Scientist: What are the starting sequences, and how do the chains sit together? The target is a YdhG-like domain-containing protein: MAAGQPPSTSSRNQRAAFDILPLVKKSKSGKGSSPLKRKGPPKTVGEYLRRVSEPARSRLNKMRAVIRSLVPRQATETISYGMPAFKHNGIMVWFAAFSDHCSLFPTASIIAKFKSQLKGFSTSKGTIHFPLDKPLPIPLIKRIVKARVTQLQKRRP

The starting design is an 88-residue minibinder: MSEEEGAARRAELKRIIERIVDDFVKNGSTDADHRRAVETLANEYGFTLKVLAIVLAQLISEYTKKKEKKKVAVATDMLDAILEIHDQ

Backbone model:
Amino acid sequence: MAAGQPPSTSSRNQRAAFDILPLVKKSKSGKGSSPLKRKGPPKTVGEYLRRVSEPARSRLNKMRAVIRSLVPRQATETISYGMPAFKHNGIMVWFAAFSDHCSLFPTASIIAKFKSQLKGFSTSKGTIHFPLDKPLPIPLIKRIVKARVTQLQKRRP
Amino acid sequence: MSEEEGAARRAELKRIIERIVDDFVKNGSTDADHRRAVETLANEYGFTLKVLAIVLAQLISEYTKKKEKKKVAVATDMLDAILEIHDQ
């Protein structure tokens, strides 16, 4: 016997953002931009990095090397959701370059654990931004990646 | 889907997400709003989470170049929501 809460459908209300969603049902094929030299998403981390300009490329490569030194030897690099990641029984972290910063995505639970140490950085719930005009905080990045590796090891009995 | 069709579909999605980001910046948004927006695009409008993440990363770079800090924050929060779905 169910207590039957009402089936609340929900999308109640957030203002306006969802008012525009119904307008798309099918995209037709269009002609997007020039058809001559369109490239799809990168397929390897090397290809991703070749598309990144300096100084972000060098900074992301440095972050990549730090992460590689801390993940298990069996971990592999991959592209996941269009971004570089290290993977060993699931994604350990993502990392990416943007025009004025690099980012590490170590998950929201890891960011919550490091809240006090991250007070000087721009963060979102799941992402840490490292501006390109300042040096990478290598010791902090190491602590964060180690915590994520440990977290994932505890999930494997 | 051909590469040209995939690119056209991504361009359409980009315009939709730009409107959503504009609205979230104007009116405020929460983590639940960000998750619901990406889930709605995936579940009801036929875009995959992979395509959403790719377009969001493209938009983060563009907003960053234009120095649109609030849009960067919203787009990053939406991308975070996708990665949280994947991690669960």
């Amino acid at each position: 016997m169910a207590a039957g809460q009402p089936p609340s459908t929900s999308s109640r209300n957030q203002r306006a953002a969802f008012d525009i969603l119904p307008l798309v049902k099918k995209s037709k094929s269009g002609k997007g931009s020039s058809p001559l030299k369109r490239k799809g998403p990168p397929k390897t981390v090397g290809e991703y990095l070749r598309r990144v300009s300096e100084p972000a490329r060098s900074r992301l490569n440095k972050m990549r090397a730090v992460i590689r030194s801390l993940v298990p030897r069996q971990a592999t690099e991959t592209i996941s959701y269009g971004m570089p990641a290290f993977k060993h029984n699931g994604i350990m972290v993502w990392f990416a370059a943007f025009s004025d910063h690099c980012s590490l995505f170590p998950t929201a639970s890891i960011i919550a654990k490091f809240k006090s140490q991250l007070k000087g950085f721009s963060t979102s719930k799941g992402t840490i931004h490292f501006p390109l005009d300042k040096p990478l905080p290598i010791p902090l990045i190491k602590r964060i990646v180690k915590a994520r590796v440990t977290q994932l090891q505890k999930r494997r009995p | 889907m051909s590469e040209e069709e995939g690119a056209a579909r991504r361009a359409e999605l980009k315009r939709i997400i730009e409107r959503i980001v504009d609205d979230f910046v104007k009116n405020g948004s929460t983590d639940a709003d960000h998750r619901r927006a990406v889930e709605t695009l995936a579940n009801e409008y036929g875009f995959t989470l992979k395509v959403l993440a790719i377009v969001l990363a493209q938009l983060i770079s563009e907003y960053t170049k234009k120095k649109e800090k609030k849009k960067v924050a919203v787009a990053t929060d939406m991308l975070d929501a996708i990665l949280e779905i994947h991690d669960q």

Colleague: The structures are models, and every effect on binding is a computed estimate, untested by experiment. Binder helices 1 and 2 rest against target A17, F18, L21 and V24. Helix 3 reaches from target Y81 to F98. Helix 4 sets L83 into a hydrophobic patch, with D80, E84 and D87 making polar contacts around it.

Scientist: What do E5Y and F24L do in helix 1?

Colleague: Predicted binding is essentially unchanged. Position 5 stays clear of the target, and the smaller L24 gives up the contact with target A17, apparently at little cost.

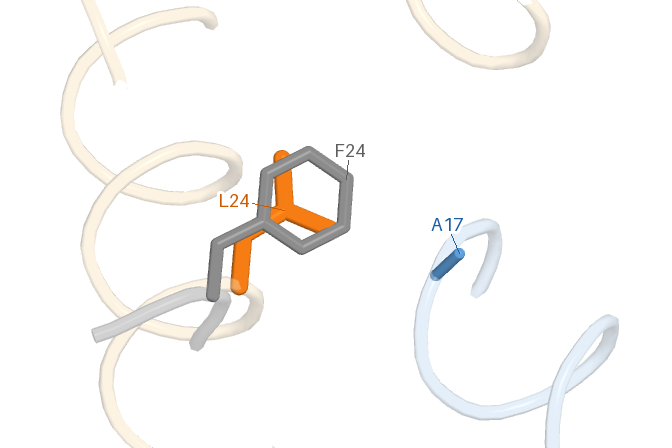
F24L beside target A17, with the old side chain gray, the new one orange and the target blue. Throughout, dashed lines are the polar contacts of just the one model drawn; the text counts only contacts that most of the models share.

Scientist: How about E4S with D87H?

Colleague: Predicted binding is weaker. Position 4 has no lasting contact. H87 meets target W94 and T107, but holds target R148 by a hydrogen bond instead of a salt bridge. The missing negative charge may be responsible.

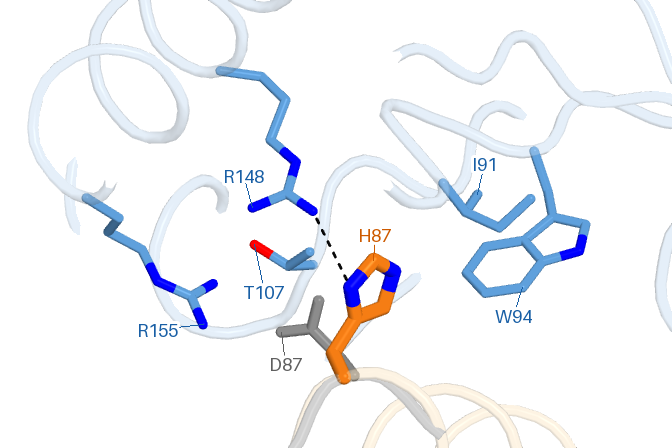
D87H near target W94, T107 and R148.

Scientist: And A53W with L83F?

Colleague: They are predicted to destabilize the complex severely, with no reliable binding arrangement. In the parent sequence, A53 touches target Y81, while L83 nestles among target Y81, M83, W94 and F105. Either larger side chain might overcrowd this patch.

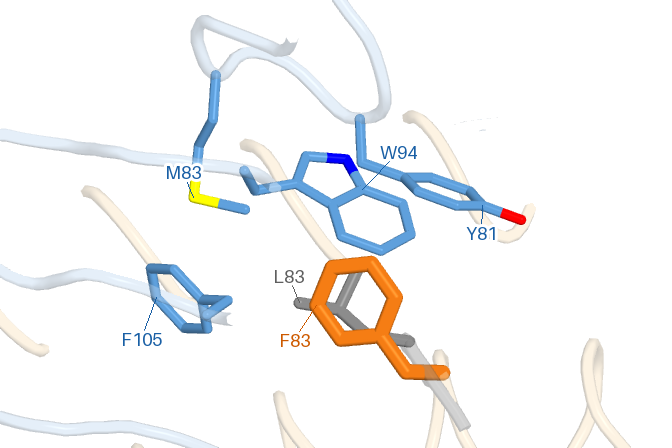
L83F laid onto the parent pose, with target Y81, M83, W94 and F105.

Scientist: What of R19F and D23M in helix 1?

Colleague: The modelled interface deteriorates. F19 still touches target I20, but M23 loses aspartate's contact with target A16 and its hydrogen bond to the target's A17 backbone. Added hydrophobicity apparently doesn't compensate.

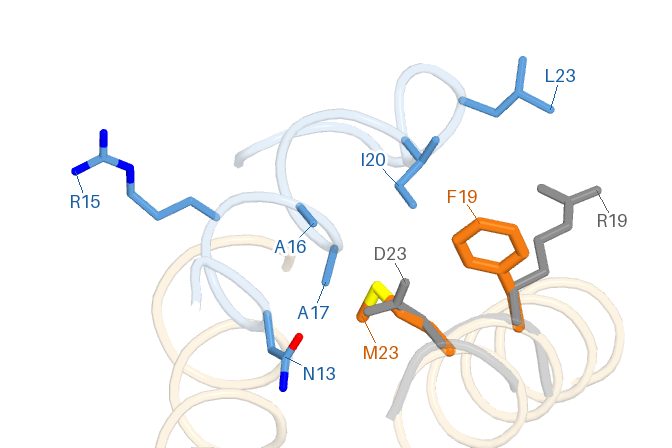
R19F and D23M near target A16, A17 and I20.

Scientist: In helix 3, what about S61H and T64K?

Colleague: Predicted binding is greatly reduced, and the binder's placement becomes uncertain. S61 originally grazes target F98 and S99, and T64 rests on target S99 and D100. Longer side chains may not fit so near that loop.

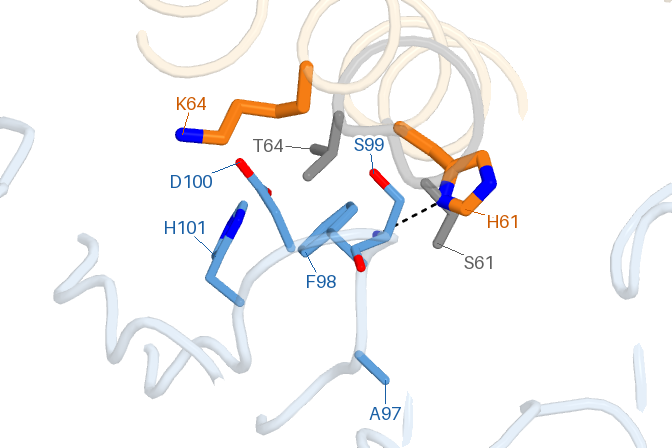
S61H and T64K near target F98, S99 and D100.

Scientist: How does the mutant with A8H and D33L fare?

Colleague: Predicted binding stays about level. Position 8 remains off the interface, and L33 loses a faint touch on target F18. The binder shifts and helix 1 exchanges contacts, without clear benefit.

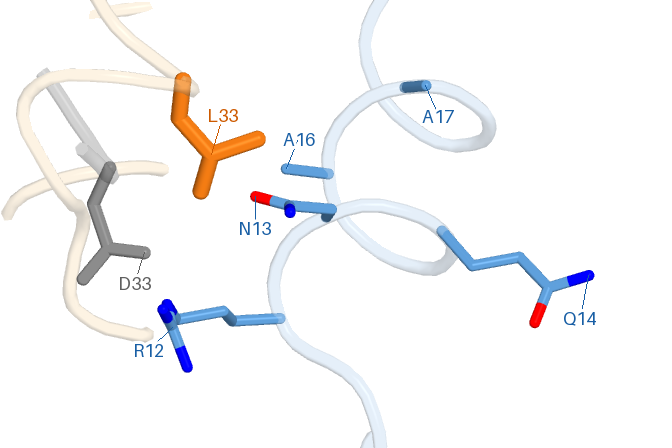
D33L near target N13, Q14 and A17.

Scientist: What happens with R15P and S61G?

Colleague: Predicted binding is much stronger, and this becomes the parent sequence. P15 in helix 1 now brushes target S27, while G61 still grazes target F98. The binder shifts, moving R19 from target I20 to L23 and K26. Proline may reshape helix 1, or glycine may let helix 3 settle closer; their contributions aren't separated.

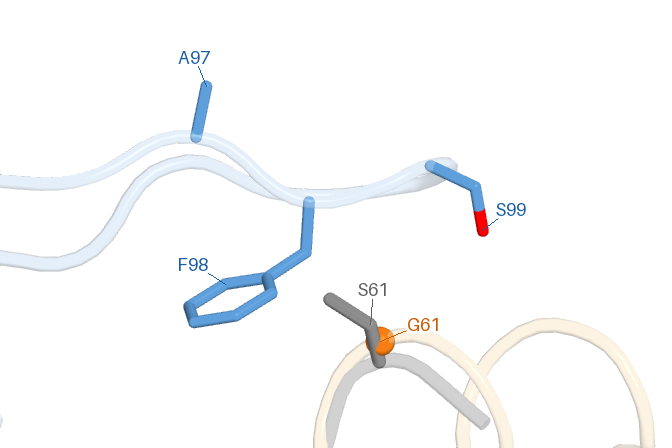
S61G beside target A97, F98 and S99.

Scientist: On that parent, what about A11V and L83V?

Colleague: The modelled interface deteriorates sharply. Position 11 loses only a marginal contact. V83 keeps target W94 but no longer reaches target Y81, M83 or F105, suggesting that valine is too short to fill the patch.

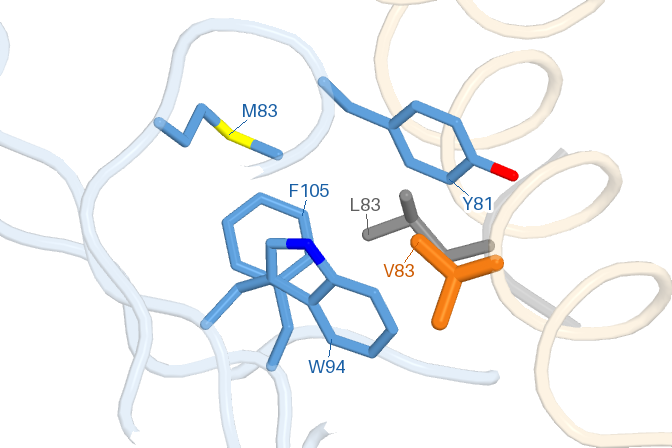
L83V among target Y81, M83, W94 and F105.

Scientist: And E18R with D77G?

Colleague: Predicted binding is improved, so both edits are kept. Position 18 has no steady contact, and G77 in helix 4 drops a light touch on target S124 and K125. The salt bridge with target K125 passes from binder D31 to E84, and binder T64 gains target H101. The benefit looks indirect, perhaps through redistributed charge.

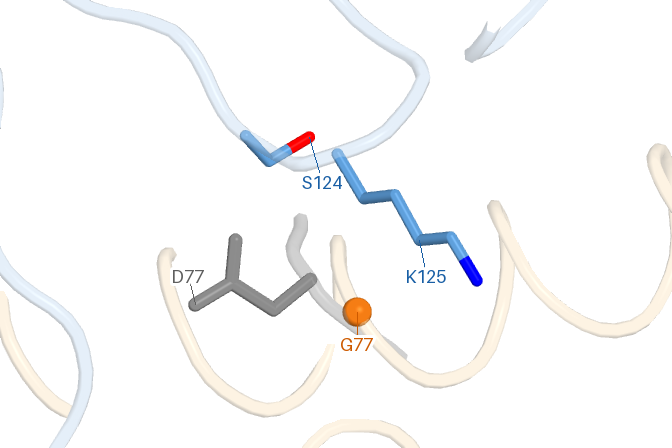
D77G beside target S124 and K125.

Scientist: What do E4Q and I60F give?

Colleague: Much weaker predicted binding. Position 4 remains out of contact. F60 keeps target F98 and adds target H101 and H129, but the binder shifts and helix 1 loses contacts. The ring may gain local packing at the expense of overall fit.

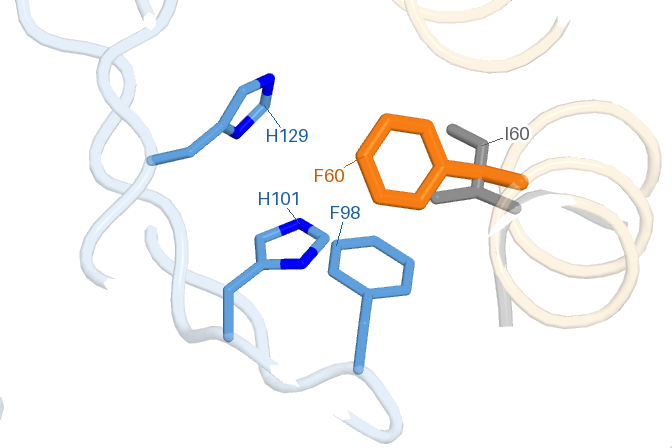
I60F with target F98, H101 and H129.

Scientist: How about D23Y and D87E?

Colleague: Predicted binding hardly changes, and the parent sequence stays. Y23 touches target F18 as well as L23. E87 adds target T107 and preserves the salt bridges to target R148 and R155, so a longer acid seems tolerable.

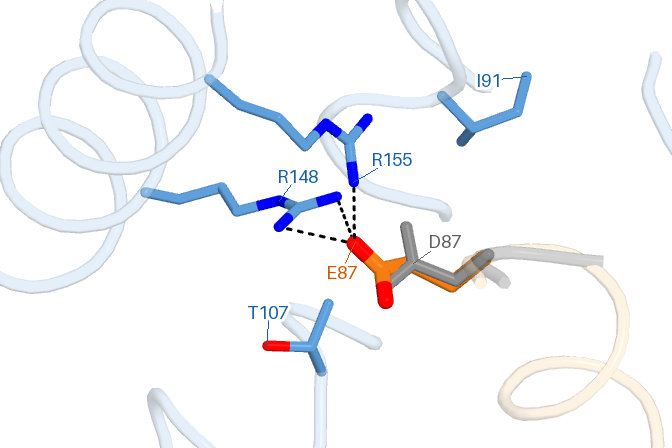
D87E with target T107, R148 and R155.

Scientist: What about E44G and D80E?

Colleague: This pair is predicted to destabilize the complex greatly. Position 44 is off the interface, though glycine could loosen helix 2. D80 hydrogen-bonds to target S124, T127 and the G126 backbone. E80 keeps the bond to target S124 but trades the others for target H129, suggesting that it overreaches the loop.

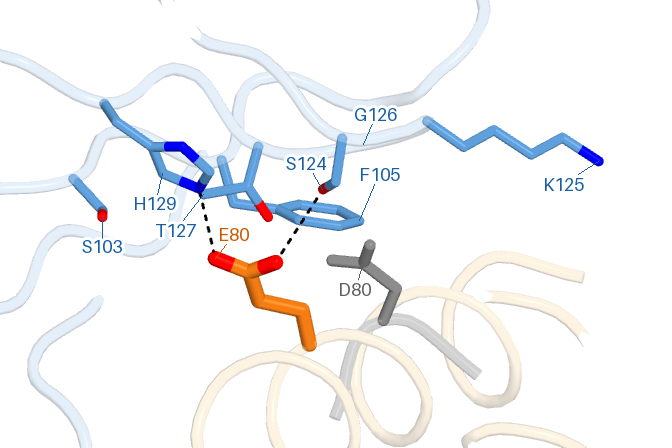
D80E with target S124, G126, T127 and H129.

Scientist: And I60P together with D87E?

Colleague: Predicted binding is far weaker. P60 still touches target F98, while E87 pairs with target R148 but loses R155. Since D87E is tolerated alongside D23Y, the likelier cause is proline distorting helix 3.

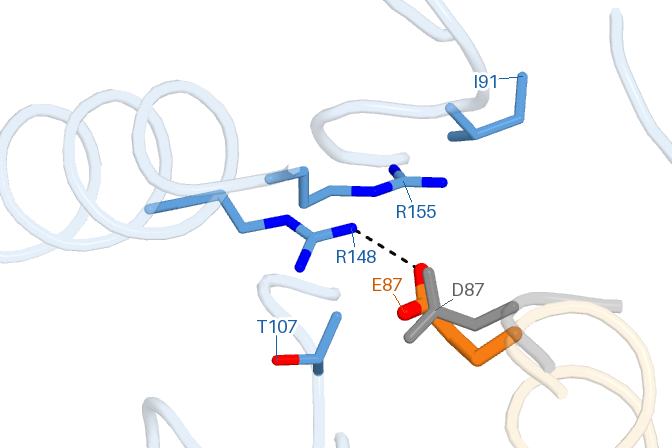
D87E near target I91, T107, R148 and R155.

Scientist: What if I85E accompanies D87E?

Colleague: Predicted binding is reduced. Neither residue at 85 engages the target, and E87 touches target T107 without the former salt bridges. Replacing a hydrophobic residue with a charge may unsettle the end of helix 4.

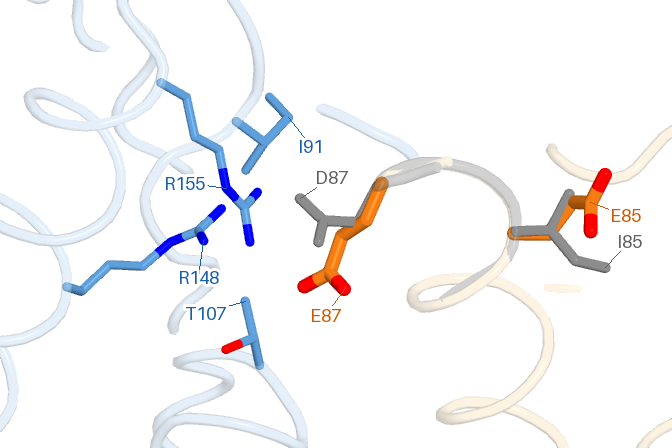
I85E and D87E with target T107, R148 and R155.

Scientist: Back in helix 1, what about E3Q and P15Y?

Colleague: The modelled interface deteriorates. Position 3 loses its glancing contact with the target's R38 to P41 loop, and position 15 leaves target S27. The binder shifts, and R19 loses its bonds to the backbone of target L23 and K26. Proline may help maintain that arrangement, though E3Q could also matter.

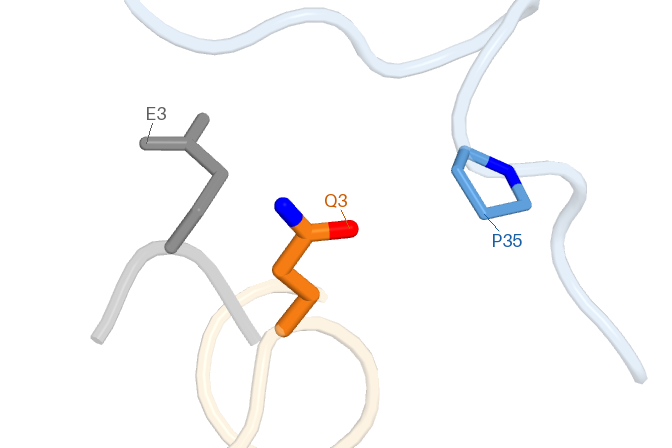
E3Q near target P35, with the old binder laid onto the new pose.

Scientist: How do R19E and the loop edit S29A fare?

Colleague: Predicted binding is about the same, and neither is kept. Position 29 stays away from the target. E19 still touches target L23 but loses arginine's hydrogen bonds to target L23, K26 and S27. Those bonds seem dispensable, so losing them probably doesn't explain the previous mutant.

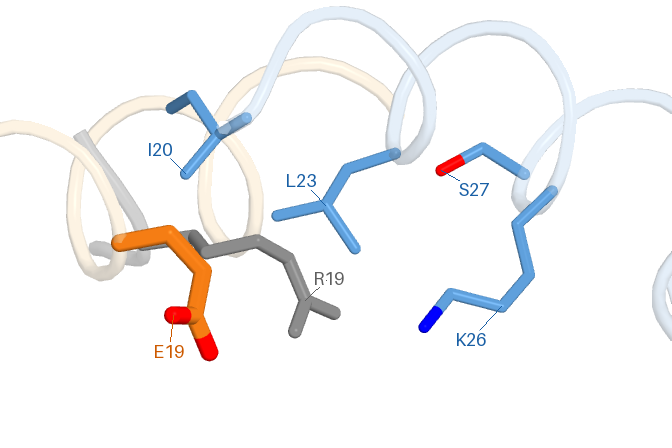
R19E with target L23, K26 and S27.

Scientist: What about I20V and A57L?

Colleague: They are predicted to stabilize the complex, and both join the parent sequence. Binder V20 retains the contacts with target I20 and L23. In helix 3, A57 only skims target F98, whereas L57 fits against target G82, M83 and F98. Filling that hydrophobic space is the likely gain, though no mutant isolates it.

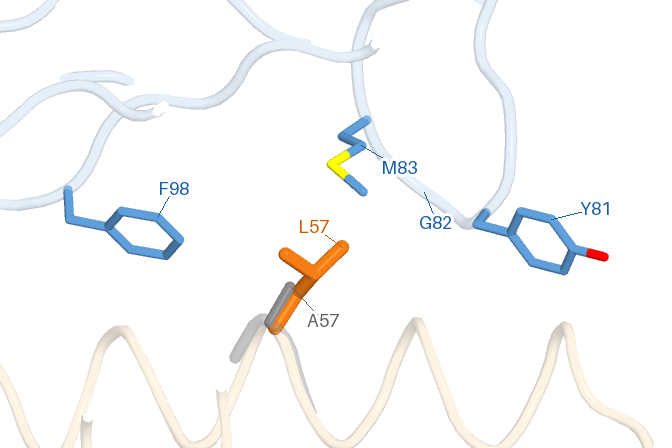
A57L with target G82, M83 and F98.

Scientist: And N27Q with A53W?

Colleague: Predicted binding is drastically reduced, with no dependable pose. N27 in helix 1 has no steady contact to lose, while A53 sits against target Y81. Both mutants containing A53W fare alike, suggesting that tryptophan lacks room there.

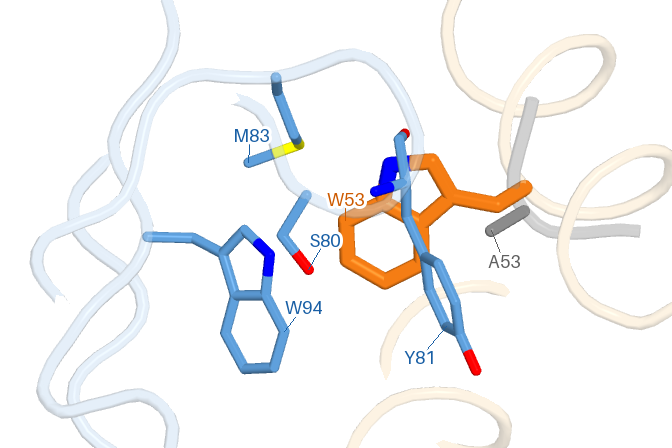
A53W near target Y81, M83 and W94.

Scientist: Which design comes out best overall?

Colleague: The one carrying R15P, E18R, I20V, A57L, S61G and D77G. Its interface is modelled with confidence, and predicted binding is far stronger than at the start. Its sequence is: MSEEEGAARRAELKPIIRRVVDDFVKNGSTDADHRRAVETLANEYGFTLKVLAIVLLQLIGEYTKKKEKKKVAVATGMLDAILEIHDQ

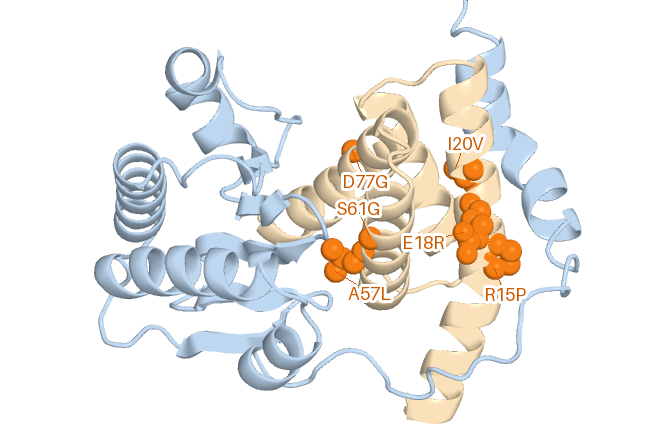
The final complex, with the target pale blue, the binder pale orange and side chains that differ from the start as orange spheres.

Scientist: So what does this target want from a binder?

Colleague: The predictions favor closely fitted hydrophobic side chains on helices 3 and 4: leucine at 83 against target Y81, M83, W94 and F105, leucine at 57 against target M83 and F98, and isoleucine at 60. Nearby they favor small residues, alanine at 53 and glycine at 61.

Around that core, they favor aspartate at 80 for the target's S124 to T127 loop, and an acid at 87 for target R148 and R155. Binder P15, R18 and G77 accompany predicted gains, probably indirectly, while R19's hydrogen bonds appear negotiable.

They argue against bulky residues at 53, 61 or 64, phenylalanine or proline at 60, resizing L83, lengthening D80 and removing the charge at 87. Because the edits come in pairs, each of these preferences remains an inference.